Designing a minibinder for a chagasin domain protein

Target sequence: MSEVTLSQLNNGQVVTLKRGQILILSLEENSTTGYRWSKPTLNTQVLQLKTDELKLANNAGIGSGGQRVFTFQANNLGQVKLQLKNFREWTGEQSTIESFEVTVLVI

Starting binder sequence: QEEEEEYDDVSVDEVIQILEQVAETITEQIFLQAYESIMEEVNFSPSARRRLRRARRRLLRRMRRRRRRRRRRQ

Backbone model:
Amino acid sequence: MSEVTLSQLNNGQVVTLKRGQILILSLEENSTTGYRWSKPTLNTQVLQLKTDELKLANNAGIGSGGQRVFTFQANNLGQVKLQLKNFREWTGEQSTIESFEVTVLVI
Amino acid sequence: QEEEEEYDDVSVDEVIQILEQVAETITEQIFLQAYESIMEEVNFSPSARRRLRRARRRLLRRMRRRRRRRRRRQ
């Protein structure tokens, strides 16, 4: 089972997966400032979120952050737009400082 | 039989359905990226490639015609 890894560099791109592949999305996040990547809203029939983990940086100074790592499984034929926003959780989406999107095709 | 398949076992009809959905919802540039991404990922037979090229041309014409109609009506 092969894996495909994406980062912020893939913002706005189209990615094709075969059924059974795993998609790994790693995004920079500085959660000590209250900003957090939202969980994506998706069609779970096509692409299913499996894990959501924060991997912290070795340097834990003020303003230090890490990588928010999502894994997804490609389950069924279809198209999904994977969209996430980085915003302060208590303020809501109006505080978004960064957005990520990619079009995922599962074949 | 452990021979490498010359071609992947992917339904051309289903791929065309996905391309139709993309053509309805996304820009021409993203549609072309979707087409290229699929063609790179799947090793289609020559006849399947011909079908997909025809579908690409048909869908591009439809997208461009739809865009022209919107501009005229505005």

The target is a proteinase inhibitor I42 chagasin domain-containing protein from Cyanophyceae. Its site lies mostly on strands, where nonpolar Val14, Leu105 and Ile107 mix with polar Thr16, Lys18, Gln79 and Lys81, while loops supply Gln13 and Leu77. The 74-residue binder meets it with two helices and nearby loops. Nothing here has been measured: all structures and binding outcomes are a model's predictions. Each step modifies the running best, initially the starting binder.

Problem: My colleague thinks that changing binder glutamate 14 to leucine and isoleucine 18 to glycine weakens binding. Is that so?

Solution: Yes, predicted binding is far poorer. Both original residues, in helix 1, rest against target Leu77, and the variant cannot be placed reliably. Glycine removes a nonpolar side chain and may loosen the helix, though either substitution could be responsible.

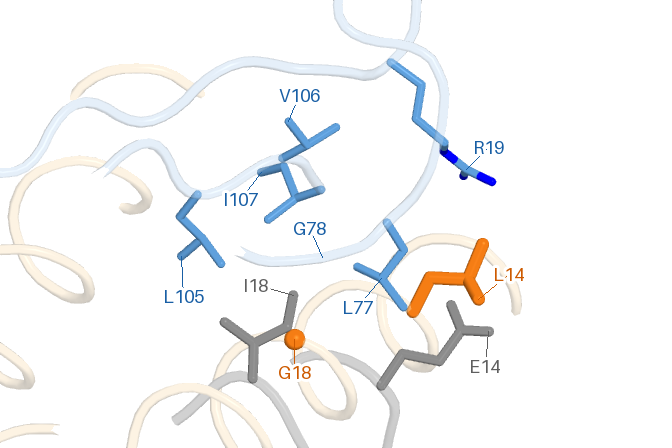
Binder glutamate 14 to leucine and isoleucine 18 to glycine near target Leu77, with old side chains gray, new ones orange and target residues blue. These views use one predicted model apiece and draw its polar contacts as dashes; only those that persist from model to model count as bonds in the text.

Problem: True or false: alanine 34 to aspartate with isoleucine 38 to valine costs the binder affinity.

Solution: True, the predicted loss is large, with no dependable binding position. These helix 2 residues originally face target Val14 and Leu105, a greasy patch that probably accommodates aspartate's charge poorly.

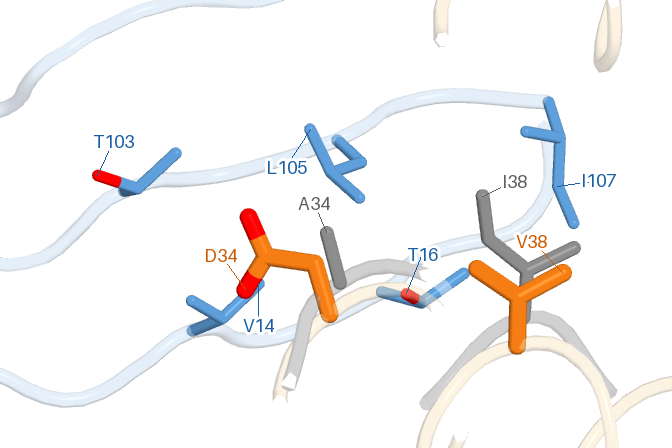
Binder alanine 34 to aspartate and isoleucine 38 to valine, overlaid on the earlier pose near target Val14 and Leu105.

Problem: Is glutamine 33 to methionine with isoleucine 38 to valine an upgrade for the binder?

Solution: Yes, it is a predicted upgrade and becomes the running best. In helix 2, Met33 lies against target Gln13 and Val14, where glutamine meets only Val14. Binder Val38 merely grazes target Leu105, while binder Val10 gains contact with target Ile107. Methionine's flexible, nonpolar chain plausibly helps, but the substitutions share the credit.

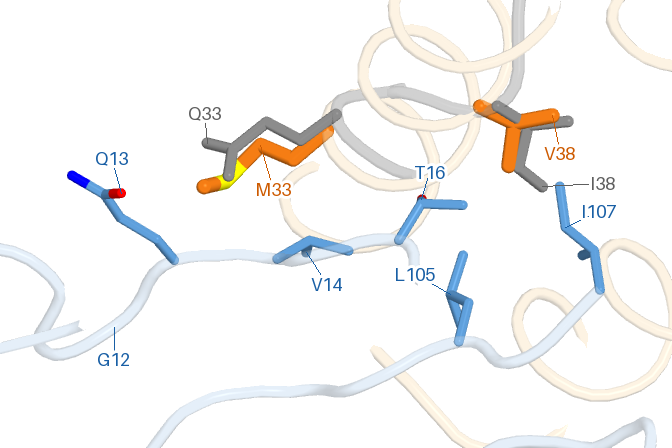
Binder glutamine 33 to methionine and isoleucine 38 to valine near target Gln13, Val14 and Leu105.

Problem: Tell me whether the binder gains or loses affinity with serine 37 to lysine and valine 38 to methionine.

Solution: It loses heavily in the model, and its placement becomes uncertain. Binder Ser37 hydrogen-bonds to target Thr16, including its backbone. Lysine probably cannot reproduce that close fit, and methionine may add crowding.

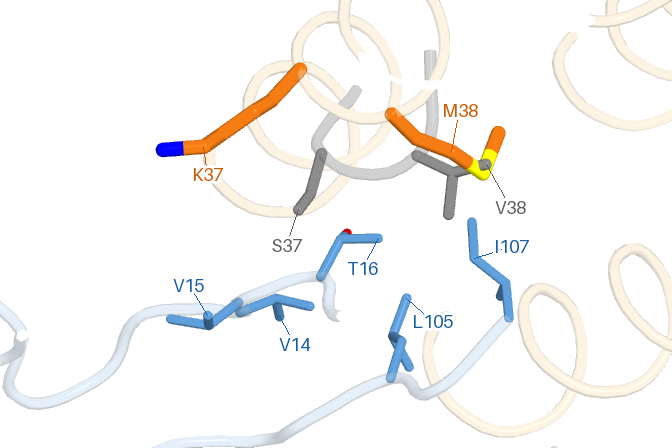
Binder serine 37 to lysine and valine 38 to methionine near target Thr16 and Leu105.

Problem: My colleague expects poorer binding from changing binder glutamate 14 to aspartate and glutamine 21 to serine. Do you agree?

Solution: No, predicted binding strengthens, and both helix 1 substitutions carry forward. Asp14 gives up a salt bridge to target Arg19 but stays against target Leu77. Ser21 hydrogen-bonds through backbone and side chain to target Gln79, which glutamine only brushes. Binder Thr25 also bonds to Gln79, and binder Ile18 gains target Leu105. The shorter side chains may let the helix settle closer.

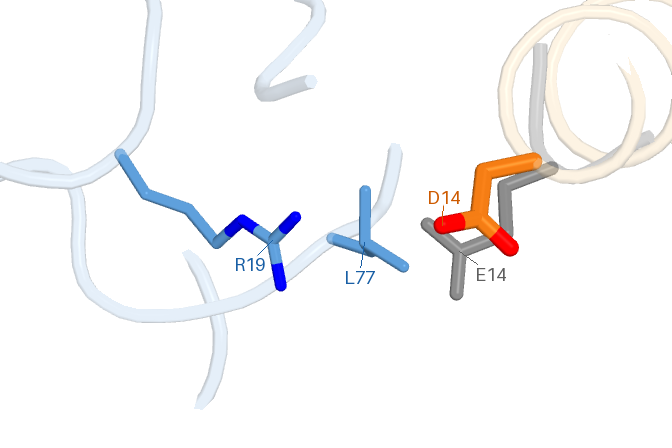
Binder glutamate 14 to aspartate near target Arg19 and Leu77.

Problem: True or false: methionine 33 to asparagine costs the binder affinity.

Solution: True, computed binding falls sharply. Asn33 keeps target Val14 but loses target Gln13. Since the original glutamine also lacks that contact, this position seems to prefer a long, nonpolar chain to an amide.

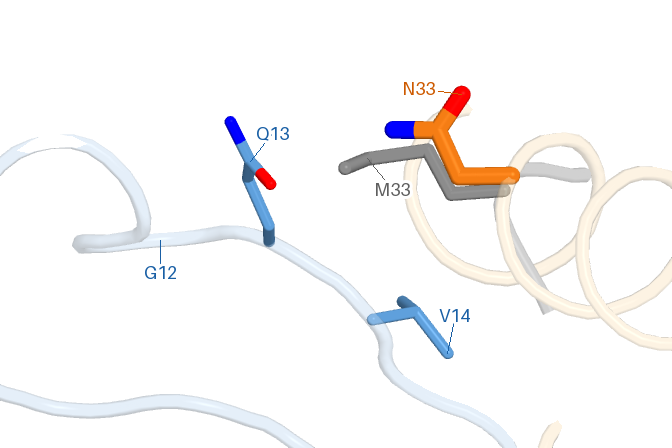
Binder methionine 33 to asparagine near target Gln13 and Val14.

Problem: Is binder aspartate 8 to alanine an upgrade over the running best?

Solution: No, it is a predicted downgrade. This loop aspartate forms a salt bridge with target Lys18, whereas small, uncharged alanine makes no lasting contact.

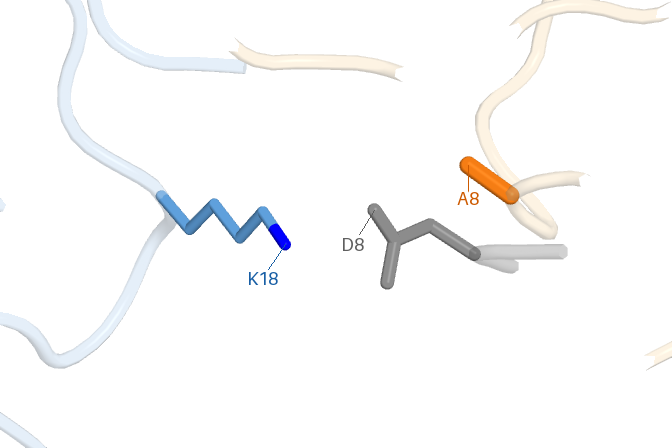
Binder aspartate 8 to alanine near target Lys18.

Problem: Does the binder gain or lose affinity with aspartate 8 to glutamate and isoleucine 30 to threonine?

Solution: Neither; predicted affinity is about the same, and the running best stands. Glu8 preserves the bridge to target Lys18, suggesting that charge matters more than length. Position 30, in helix 2, only skims the target either way. Elsewhere, binder Glu41 gains contact with Lys18, while binder Ser37 loses target Val14.

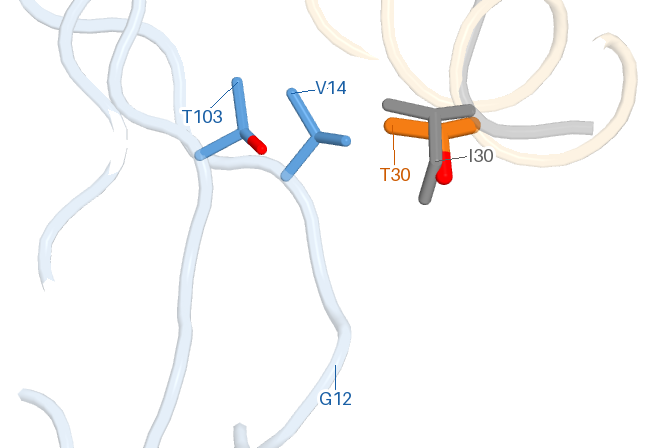
Binder isoleucine 30 to threonine near target Val14 and Thr103.

Problem: Is it true, as my colleague thinks, that isoleucine 18 to leucine with valine 22 to isoleucine weakens the binder's hold?

Solution: Yes, modelled binding is weaker. Binder Ile18 nestles among target Leu77, Gly78, Leu105 and Ile107; leucine loses Leu77 and Ile107 while picking up Gln79. Binder residue 22 shifts from target Gln79 to Leu105. Both remain nonpolar, so shape is the likely issue.

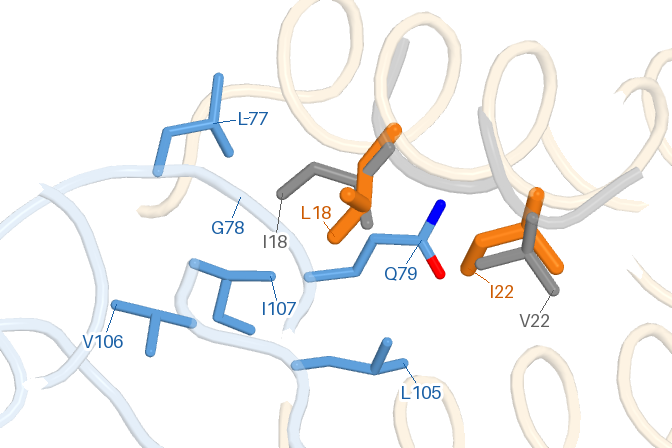
Binder isoleucine 18 to leucine and valine 22 to isoleucine near target Leu77, Gln79 and Leu105.

Problem: True or false: aspartate 14 to glutamate with valine 15 to tryptophan costs the binder affinity.

Solution: True, a large loss is predicted, and no convincing complex forms. Binder Asp14 contacts target Leu77, and binder Val15 just reaches target Ile107. Earlier designs dock with Glu14, so bulky tryptophan is the likelier cause.

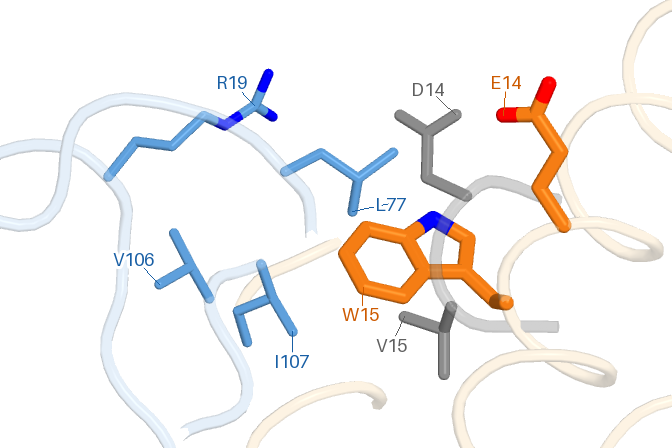
Binder aspartate 14 to glutamate and valine 15 to tryptophan near target Leu77 and Ile107.

Problem: Is valine 15 to leucine with glutamate 41 to aspartate an upgrade for the binder?

Solution: No, it is a steep predicted downgrade with uncertain docking. Leucine may crowd target Ile107, or shortening Glu41 in helix 2 may remove its packing against target Thr16. This step cannot separate the two.

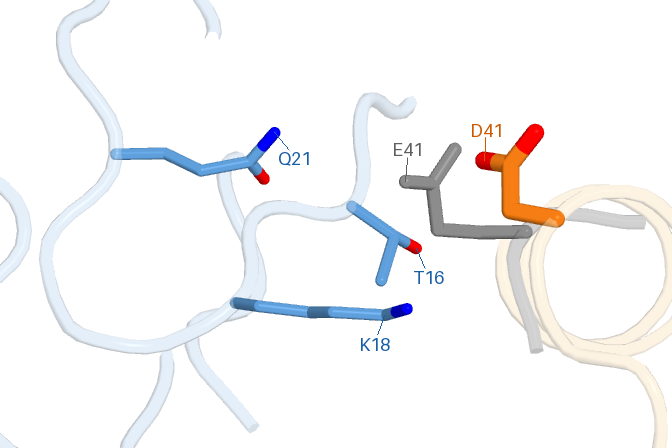
Binder glutamate 41 to aspartate, overlaid on the earlier pose near target Thr16 and Lys18.

Problem: Tell me whether the binder gains or loses affinity with isoleucine 18 to serine and isoleucine 30 to valine.

Solution: Expected affinity drops greatly, and the binder finds no reliable seat. Small, polar serine probably cannot replace isoleucine against target Leu77, Leu105 and Ile107. Binder position 30, which hardly engages the target, is less suspect.

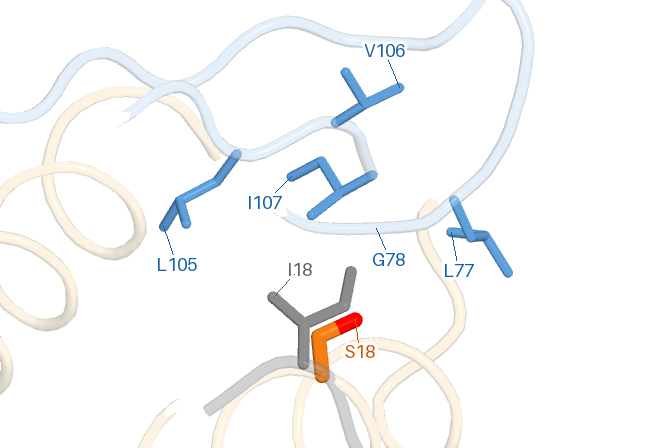
Binder isoleucine 18 to serine, overlaid on the earlier pose near target Leu77, Leu105 and Ile107.

Problem: My colleague thinks binder aspartate 8 to valine weakens binding. What is your opinion?

Solution: The prediction agrees, by a wide margin. As with alanine, the bridge to target Lys18 disappears. Binder Ser37 also loses target Val14, but that happens in the Glu8 variant too, so the contacts do not explain why valine fares worse than alanine.

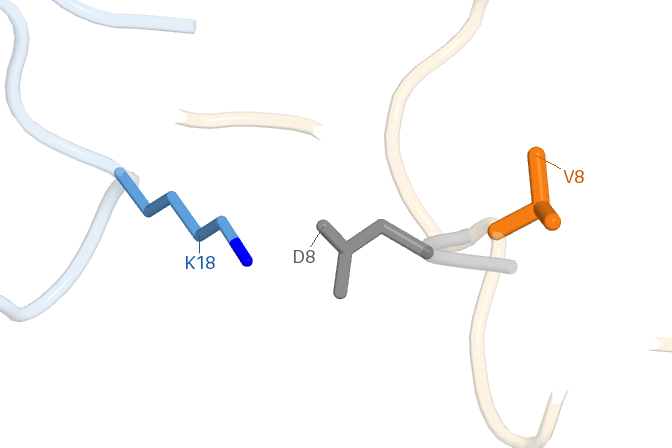
Binder aspartate 8 to valine near target Lys18.

Problem: True or false: valine 22 to glycine with valine 38 to phenylalanine costs the binder affinity.

Solution: True, computed binding is far worse, with no trustworthy arrangement. Glycine removes the side chain resting on target Gln79, while phenylalanine may be too large beside target Thr16, Leu105 and Ile107.

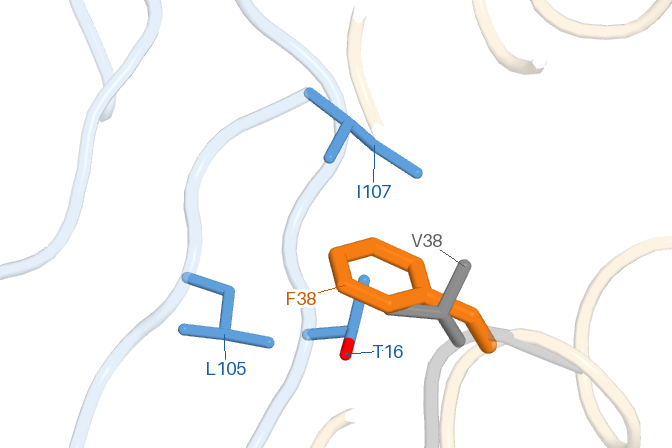
Binder valine 38 to phenylalanine, overlaid on the earlier pose near target Thr16, Leu105 and Ile107.

Problem: Is binder valine 38 to asparagine an upgrade over the running best?

Solution: No, it is a large predicted downgrade that leaves the complex unresolved. Although valine touches target Leu105 and Ile107 only lightly, an amide there may lose water without finding hydrogen-bond partners, or may unsettle helix 2.

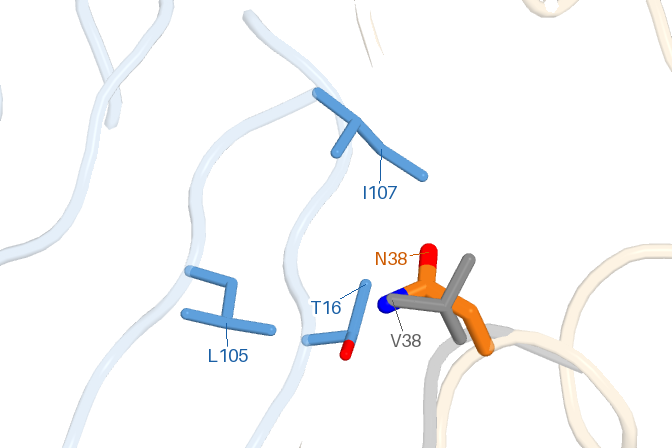
Binder valine 38 to asparagine, overlaid on the earlier pose near target Leu105 and Ile107.

Problem: Does the binder gain or lose affinity with isoleucine 26 to asparagine?

Solution: It gains greatly in predicted affinity and becomes the running best. In this loop, isoleucine only brushes target Gln79 and Thr103, whereas asparagine hydrogen-bonds to target Gln79 and Lys81. An amide can both donate and accept hydrogen bonds, which apparently suits this polar patch.

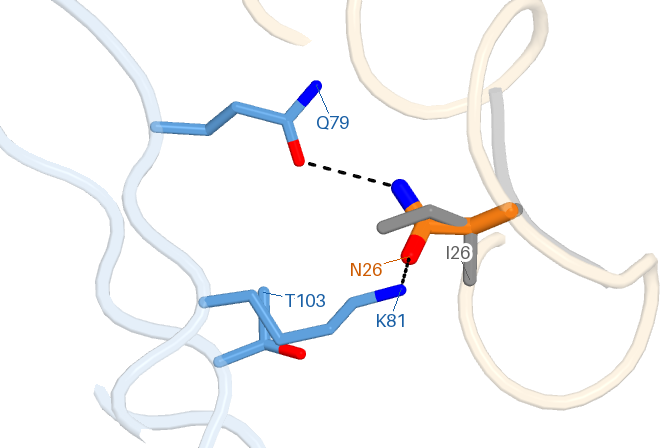
Binder isoleucine 26 to asparagine near target Gln79, Lys81 and Thr103.

The overall best design carries Asp14, Ser21, Asn26, Met33 and Val38. Its interface is confidently modelled, and it is predicted to bind far better than the starting binder.

Final binder sequence: QEEEEEYDDVSVDDVIQILESVAETNTEQIFLMAYESVMEEVNFSPSARRRLRRARRRLLRRMRRRRRRRRRRQ

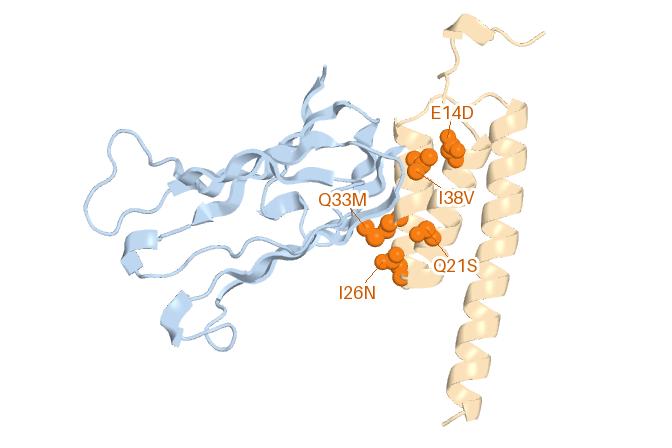
The final complex, with the target pale blue, the binder pale orange and side chains that differ from the start as orange spheres.

What does this target want? The predictions favor an acid at binder position 8 for target Lys18, and compact polar residues at 21, 25 and 26 for target Gln79, with binder Asn26 also reaching target Lys81. They favor keeping binder Ser37 and Glu41 against target Thr16, and binder Asp14 against target Leu77, though these are tested only in pairs. For nonpolar packing, they favor binder Ile18 near target Gly78 and Ile107, binder Met33 over target Gln13 and Val14, and valine or isoleucine at binder position 38.

They disfavor removing the binder's charge at 8 or placing asparagine at 33 or 38. Paired substitutions also caution against glycine or serine at 18, glycine at 22, charge at 34 or 37, and bulky side chains at 15 or 38.